# Editing a minibinder against ribosomal protein uS8

The target is small ribosomal subunit protein uS8 from Lawsonia intracellularis.

Target sequence: MMTDPISDMLTRIRNAQLALHKDVAIPYSKIKYSIANILKEEGYINELTLNNGTITLYFKYYKGKAAIEGLRRISKSGRRVYVSTHDIPSVQNGLGICILSTSIGVIGCNKARCSKVGGELLCEVW

Starting binder: SSDDDDDDDPINYFRRQLERLRRVVEDMRGEVEDEEAAELFEEARKRLEKFAEAFEAMKKGGGASPEELYERLKAITSILRELRALLQ

Every structure and outcome here is predicted by computation rather than measured in an experiment.

## 1. Q17E

Problem: In the starting binder, our first parent, Q17 on helix 1 grazes target S90 and G94. Is the Q17E mutant a stronger binder?

Solution: No, it is predicted to be far weaker. E17 brushes target N110 instead. Binder V24 gains packing on target L95, but binder Y13 loses its hydrogen bond to target R113, and binder R20 and Y70 lose packing on target N93 and R113, respectively. The added negative charge may unsettle the fit.

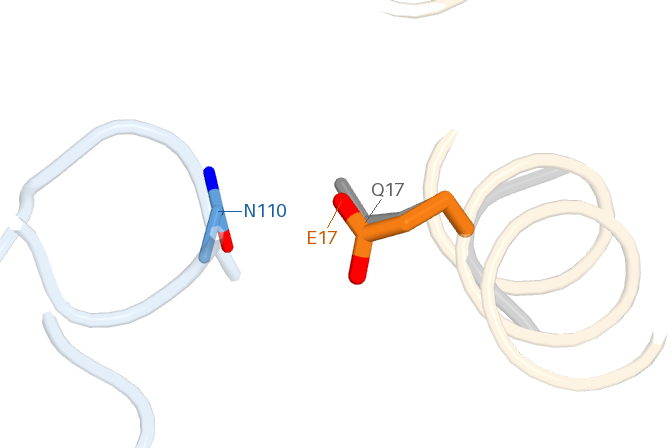
Q17E near target N110, with the old binder laid onto the new pose, the old side chain gray, the new one orange and target residues blue. These views use one predicted model apiece and draw its polar contacts as dashes; the text follows the consensus of the predictions, so the two can differ.

## 2. R20H

Problem: Binder R20, on helix 1, hydrogen-bonds to target S90 and rests against N93. Does R20H improve recognition of the target?

Solution: No, predicted recognition worsens. H20 only skims target N93, and binder Q88 loses its hydrogen bond to target E69. Histidine probably lacks the reach needed here.

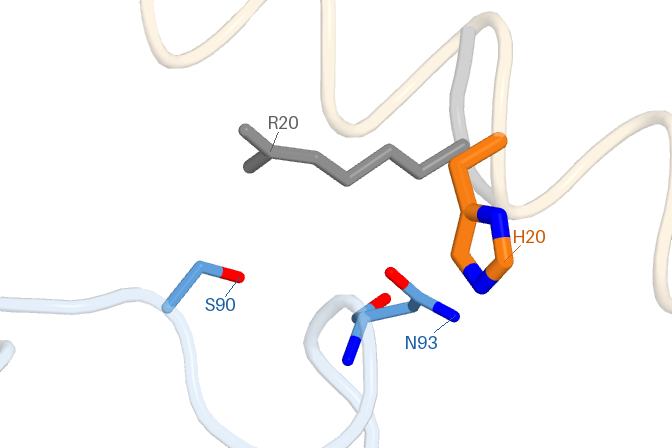
R20H with target S90 and N93.

## 3. R84V

Problem: Binder R84, on helix 3, makes only glancing contact with target L95. Does the R84V mutant bind less or more avidly than the parent?

Solution: Far less avidly, by prediction, and no reliable bound arrangement emerges. The faint original contact does not explain this, though arginine's length or charge may matter.

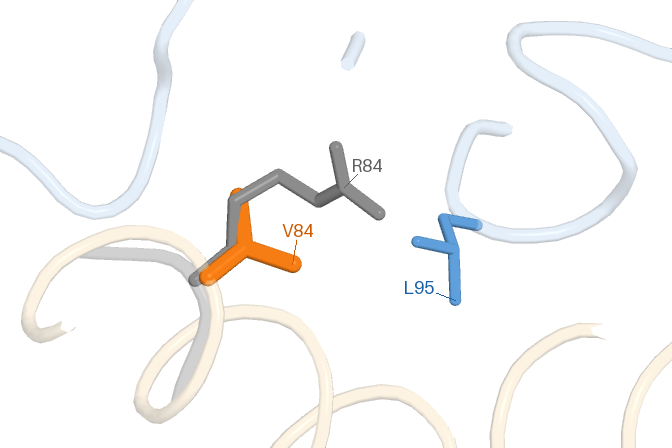
R84V beside target L95.

## 4. A85I

Problem: Binder A85, on helix 3, sits against target Y62. Does A85I give better affinity than the parent has?

Solution: Yes, predicted affinity is better, and this mutant becomes the parent. I85 keeps target Y62 and also reaches K65, A67 and E69, while binder R84 settles against target L95. The larger, branched side chain probably fills space that alanine leaves empty.

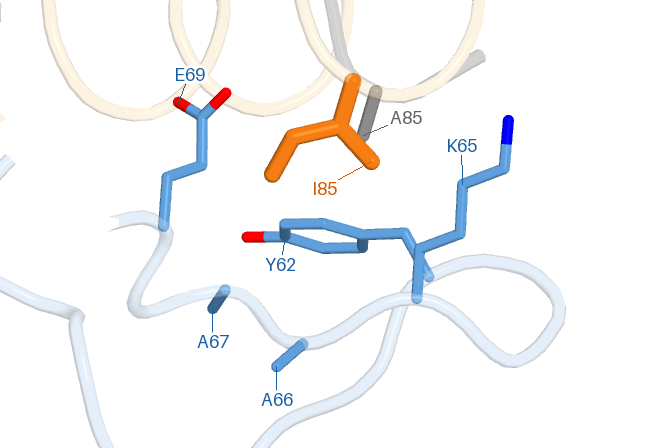
A85I among target Y62, K65, A66, A67 and E69.

## 5. I85M

Problem: Binder I85 now nestles among target Y62, K65, A67 and E69. If the parent acquires I85M, which way would binding move?

Solution: Sharply downward, the prediction says. M85 loses target A67 but keeps the other contacts. Flexible methionine may fill this spot less snugly than compact isoleucine, so hydrophobicity alone seems insufficient.

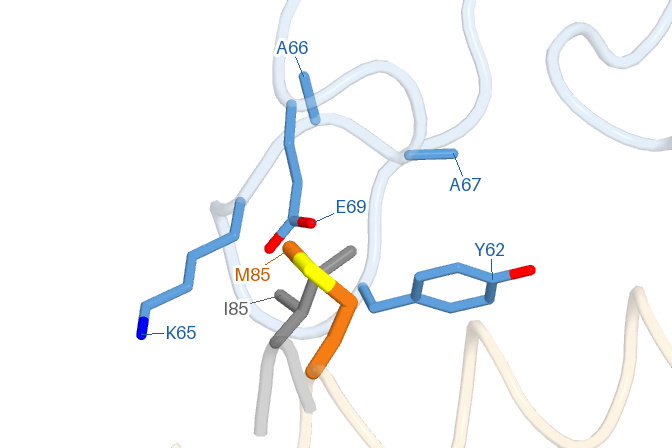
I85M with target Y62, K65, A67 and E69.

## 6. R81S

Problem: Binder R81, on helix 3, hydrogen-bonds to the target backbone at E42 and L95 and lies against target Y44 and L95. Is the R81S mutant a stronger binder than the parent?

Solution: No, it is predicted to be much weaker, and its placement on the target becomes uncertain. Serine is probably too short to bridge those backbone groups or replace the packing.

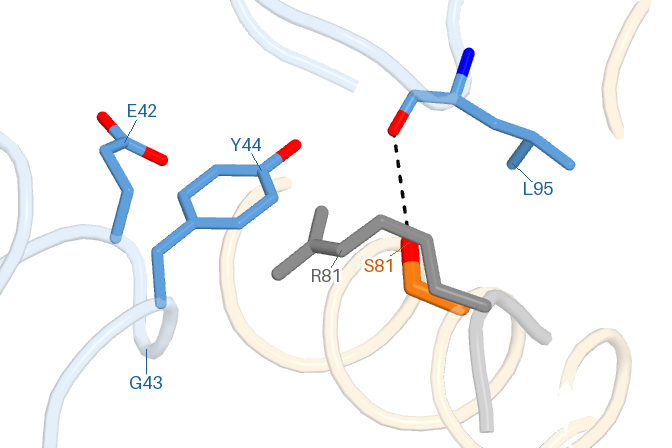
R81S with target E42, G43, Y44 and L95.

## 7. I85R

Problem: Binder I85 contacts target Y62, K65, A67 and the acidic E69. Does I85R improve recognition?

Solution: No, modelled recognition worsens greatly. R85 forms a salt bridge with target E69, hydrogen-bonds to the backbone of target A66 and keeps Y62. However, packing on target K65 and A67 disappears, and binder Y70 leaves target C114. The new polar bonds apparently cannot replace isoleucine's close fit.

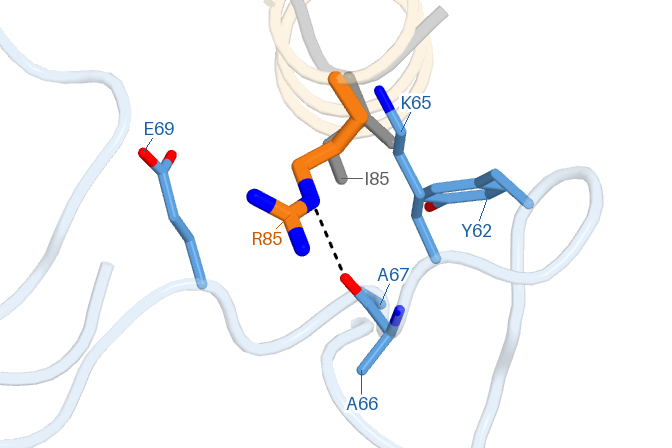
I85R with target Y62, K65, A66, A67 and E69.

## 8. E82L

Problem: Binder E82, on helix 3, leans on target Y62. Does the E82L mutant bind less or more avidly than the parent?

Solution: Less avidly, as computed. L82 still meets target Y62, but binder I85 no longer does. Leucine may compete with its neighbour for the same aromatic ring.

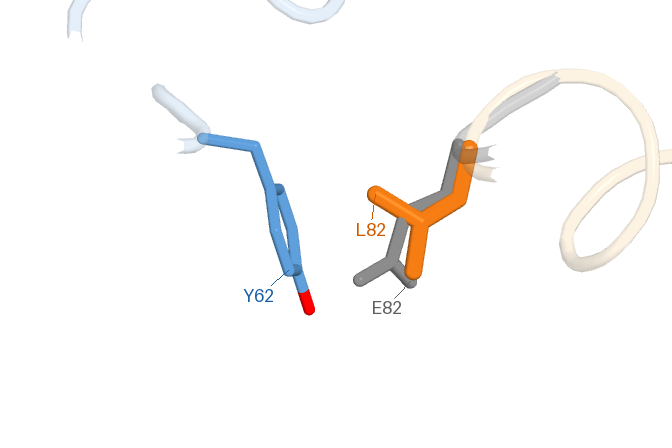
E82L beside target Y62.

## 9. P10I

Problem: Binder P10, early in helix 1, lightly touches target K116. Does P10I give better affinity than the parent has?

Solution: Yes, better affinity is predicted, and P10I joins A85I in the parent. I10 itself only brushes target R113 and K116. Nearby, binder D6 packs against target K116, binder D7 forms a salt bridge with it, and binder Q17 hydrogen-bonds to the backbone of target G94. Replacing proline, which constrains the backbone, may let helix 1 sit more favorably.

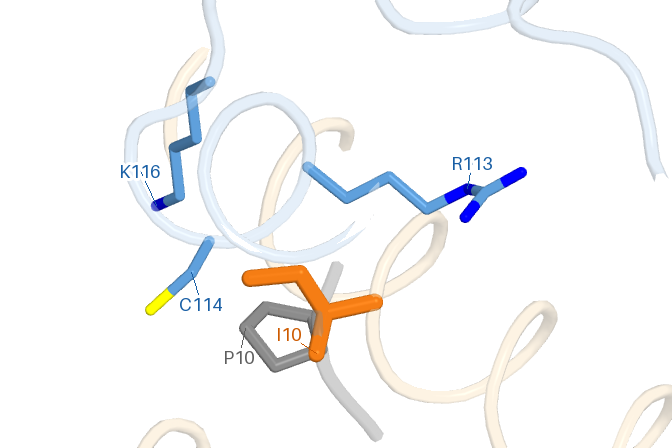
P10I near target R113, C114 and K116.

## 10. Y70L

Problem: Binder Y70, on helix 3, lies across target N110, R113 and C114. If the parent acquires Y70L, which way would binding move?

Solution: Probably nowhere: predicted binding stays flat, and the parent is kept. L70 holds target N110 and C114, while target R113 packs against binder I10 instead. That exchange may offset the loss of the ring.

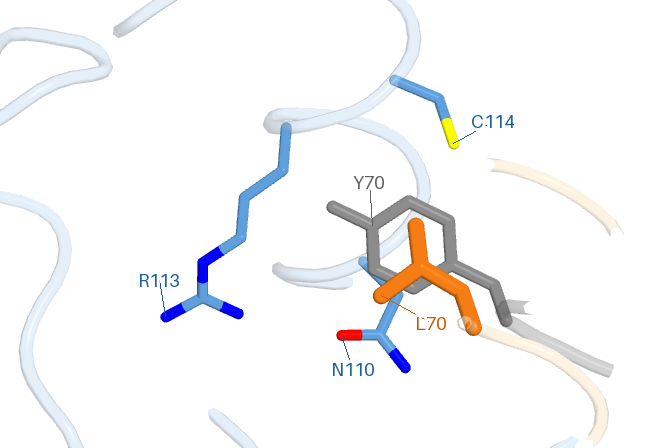
Y70L with target N110, R113 and C114.

## 11. L21E

Problem: Binder L21, on helix 1, just reaches target N93 and L95. Is the L21E mutant a stronger binder than the parent?

Solution: No, it is expected to be weaker. E21 grazes target G94 and L95, and binder D9 gains a hydrogen bond to target H86. That gain is perhaps outweighed by losing a nonpolar side chain near target L95.

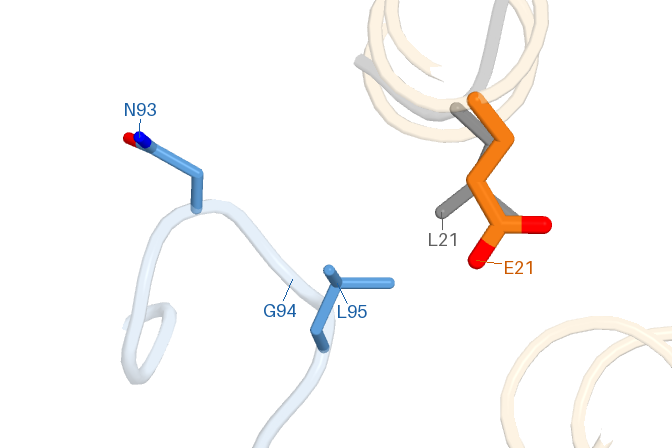
L21E near target N93, G94 and L95.

## 12. V24M

Problem: Binder V24, on helix 1, has marginal contact with target L95. Does V24M improve recognition?

Solution: No, computed recognition worsens. M24 presses against target N93 and L95, but binder D7 loses its salt bridge to target K116, and binder Q17 its hydrogen bond to target G94. The extra bulk may nudge the rest of the helix out of position.

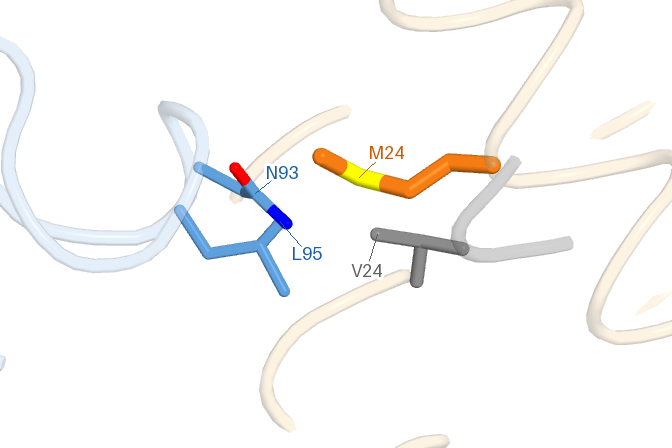
V24M with target N93 and L95.

## 13. R81L

Problem: Binder R81 combines packing on target Y44 and L95 with hydrogen bonds to the target backbone at E42 and L95. Does the R81L mutant bind less or more avidly than the parent?

Solution: Much less avidly, according to the prediction, which yields no trustworthy pose. Leucine offers nonpolar bulk yet fares badly like serine, suggesting that this site needs arginine's long reach and hydrogen-bonding tip.

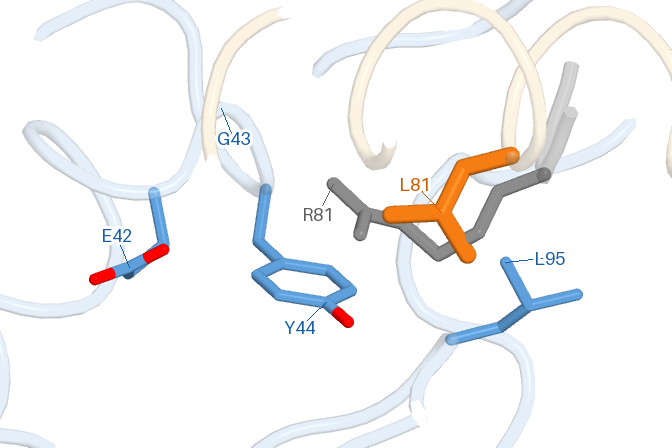
R81L with target E42, G43, Y44 and L95.

## 14. L21S

Problem: Binder L21 sits at the fringe of target N93 and L95. Does L21S give better affinity than the parent has?

Solution: No, predicted affinity is poorer. S21 makes no lasting target contact, and binder Q17 loses its hydrogen bond to target G94. With both polar replacements unfavorable, leucine may be helping to position helix 1 through nonpolar packing.

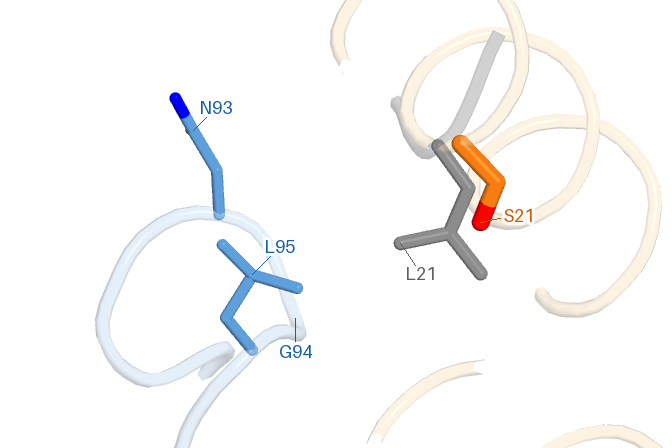
L21S near target N93, G94 and L95.

## 15. E36W

Problem: Binder E36, on helix 2, forms a salt bridge with target K63. If the parent acquires E36W, which way would binding move?

Solution: It stays about level in the model, so the edit is not kept. W36 only skims target K63, while binder L86 gains packing on target Y62. The salt bridge may contribute little, or the new packing may compensate.

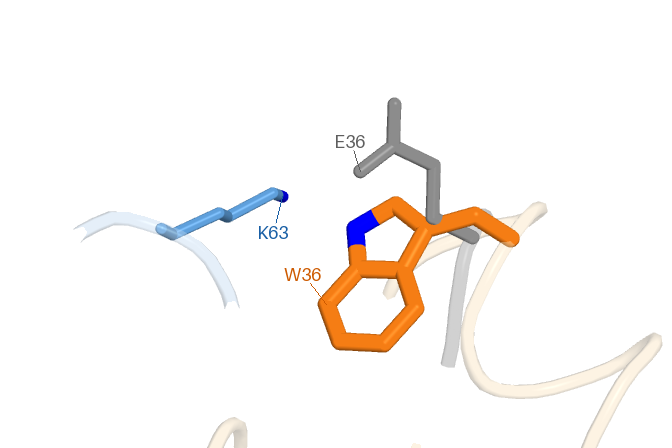
E36W beside target K63.

## 16. Q17T

Problem: In the current parent, binder Q17 rests on target G94 and hydrogen-bonds to its backbone. Is the Q17T mutant a stronger binder?

Solution: No, it is predicted to be roughly equivalent, and the parent stays. T17 has no persistent target contact, but binder L21 now packs against target L95. Tolerance of neutral threonine suggests that the earlier Q17E penalty comes from charge, although the parents differ.

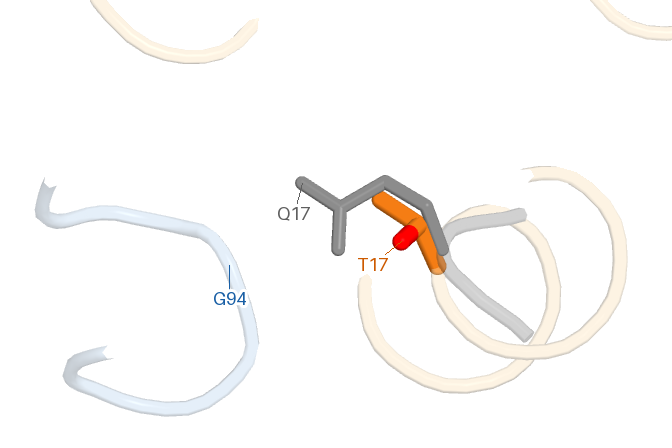
Q17T near target G94.

## 17. Y13Q

Problem: Binder Y13, on helix 1, hydrogen-bonds to target N110 and lies against R113. Does Y13Q improve recognition?

Solution: No, predicted recognition is essentially unaffected, and the edit is dropped. Q13 keeps the packing on target R113 but not the hydrogen bond, and binder D7 loses its salt bridge to target K116. Neither polar link seems essential, perhaps because water can replace them.

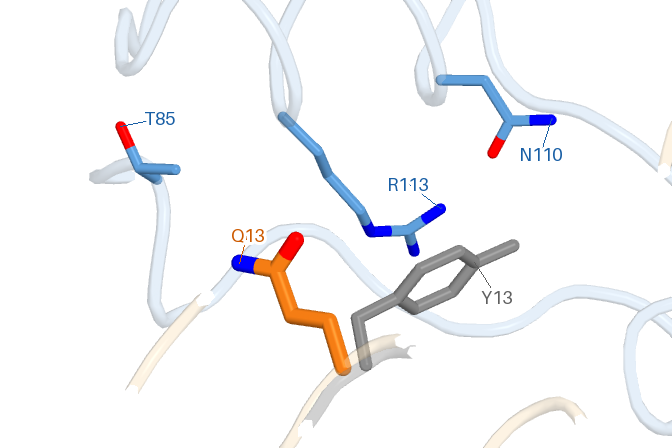
Y13Q with target T85, N110 and R113.

## The resulting design

The best design is P10I/A85I, which is predicted to bind far better than the starting binder and has a confidently modelled interface.

Final binder: SSDDDDDDDIINYFRRQLERLRRVVEDMRGEVEDEEAAELFEEARKRLEKFAEAFEAMKKGGGASPEELYERLKAITSILRELRILLQ

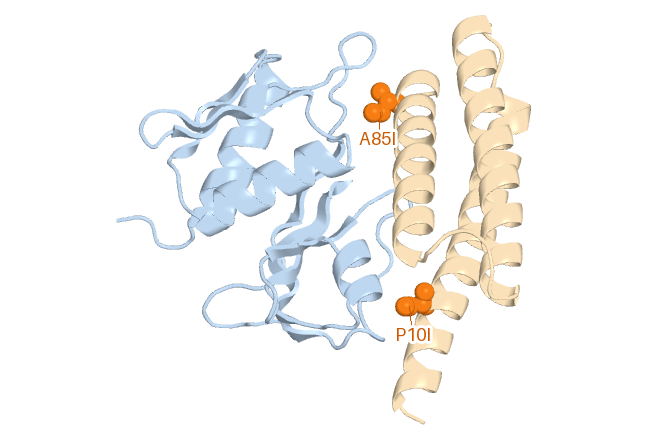
The whole final complex, with the target pale blue, the binder pale orange and the P10I/A85I side chains as orange spheres.

## What this target wants from a binder

The predictions favor an interface anchored by binder helix 3. They call for arginine at 81, reaching the target backbone at E42 and L95, and arginine at 84, which in the final design packs on target L95 and forms a salt bridge with target E69. At 85 they prefer branched, nonpolar isoleucine against target Y62, K65, A67 and E69 over alanine, methionine or arginine. At 82, glutamate does better than leucine.

On binder helix 1, they favor isoleucine over proline at 10, nonpolar leucine at 21 and the smaller valine over methionine at 24. Binder positions 13, 17, 36 and 70 each tolerate a replacement without benefit.

The predictions argue against shortening binder R81 or R84, putting histidine at 20, adding negative charge at 17 or making 21 polar. They also disfavor edits like V24M and I85R, which add local contacts at the apparent expense of the wider fit.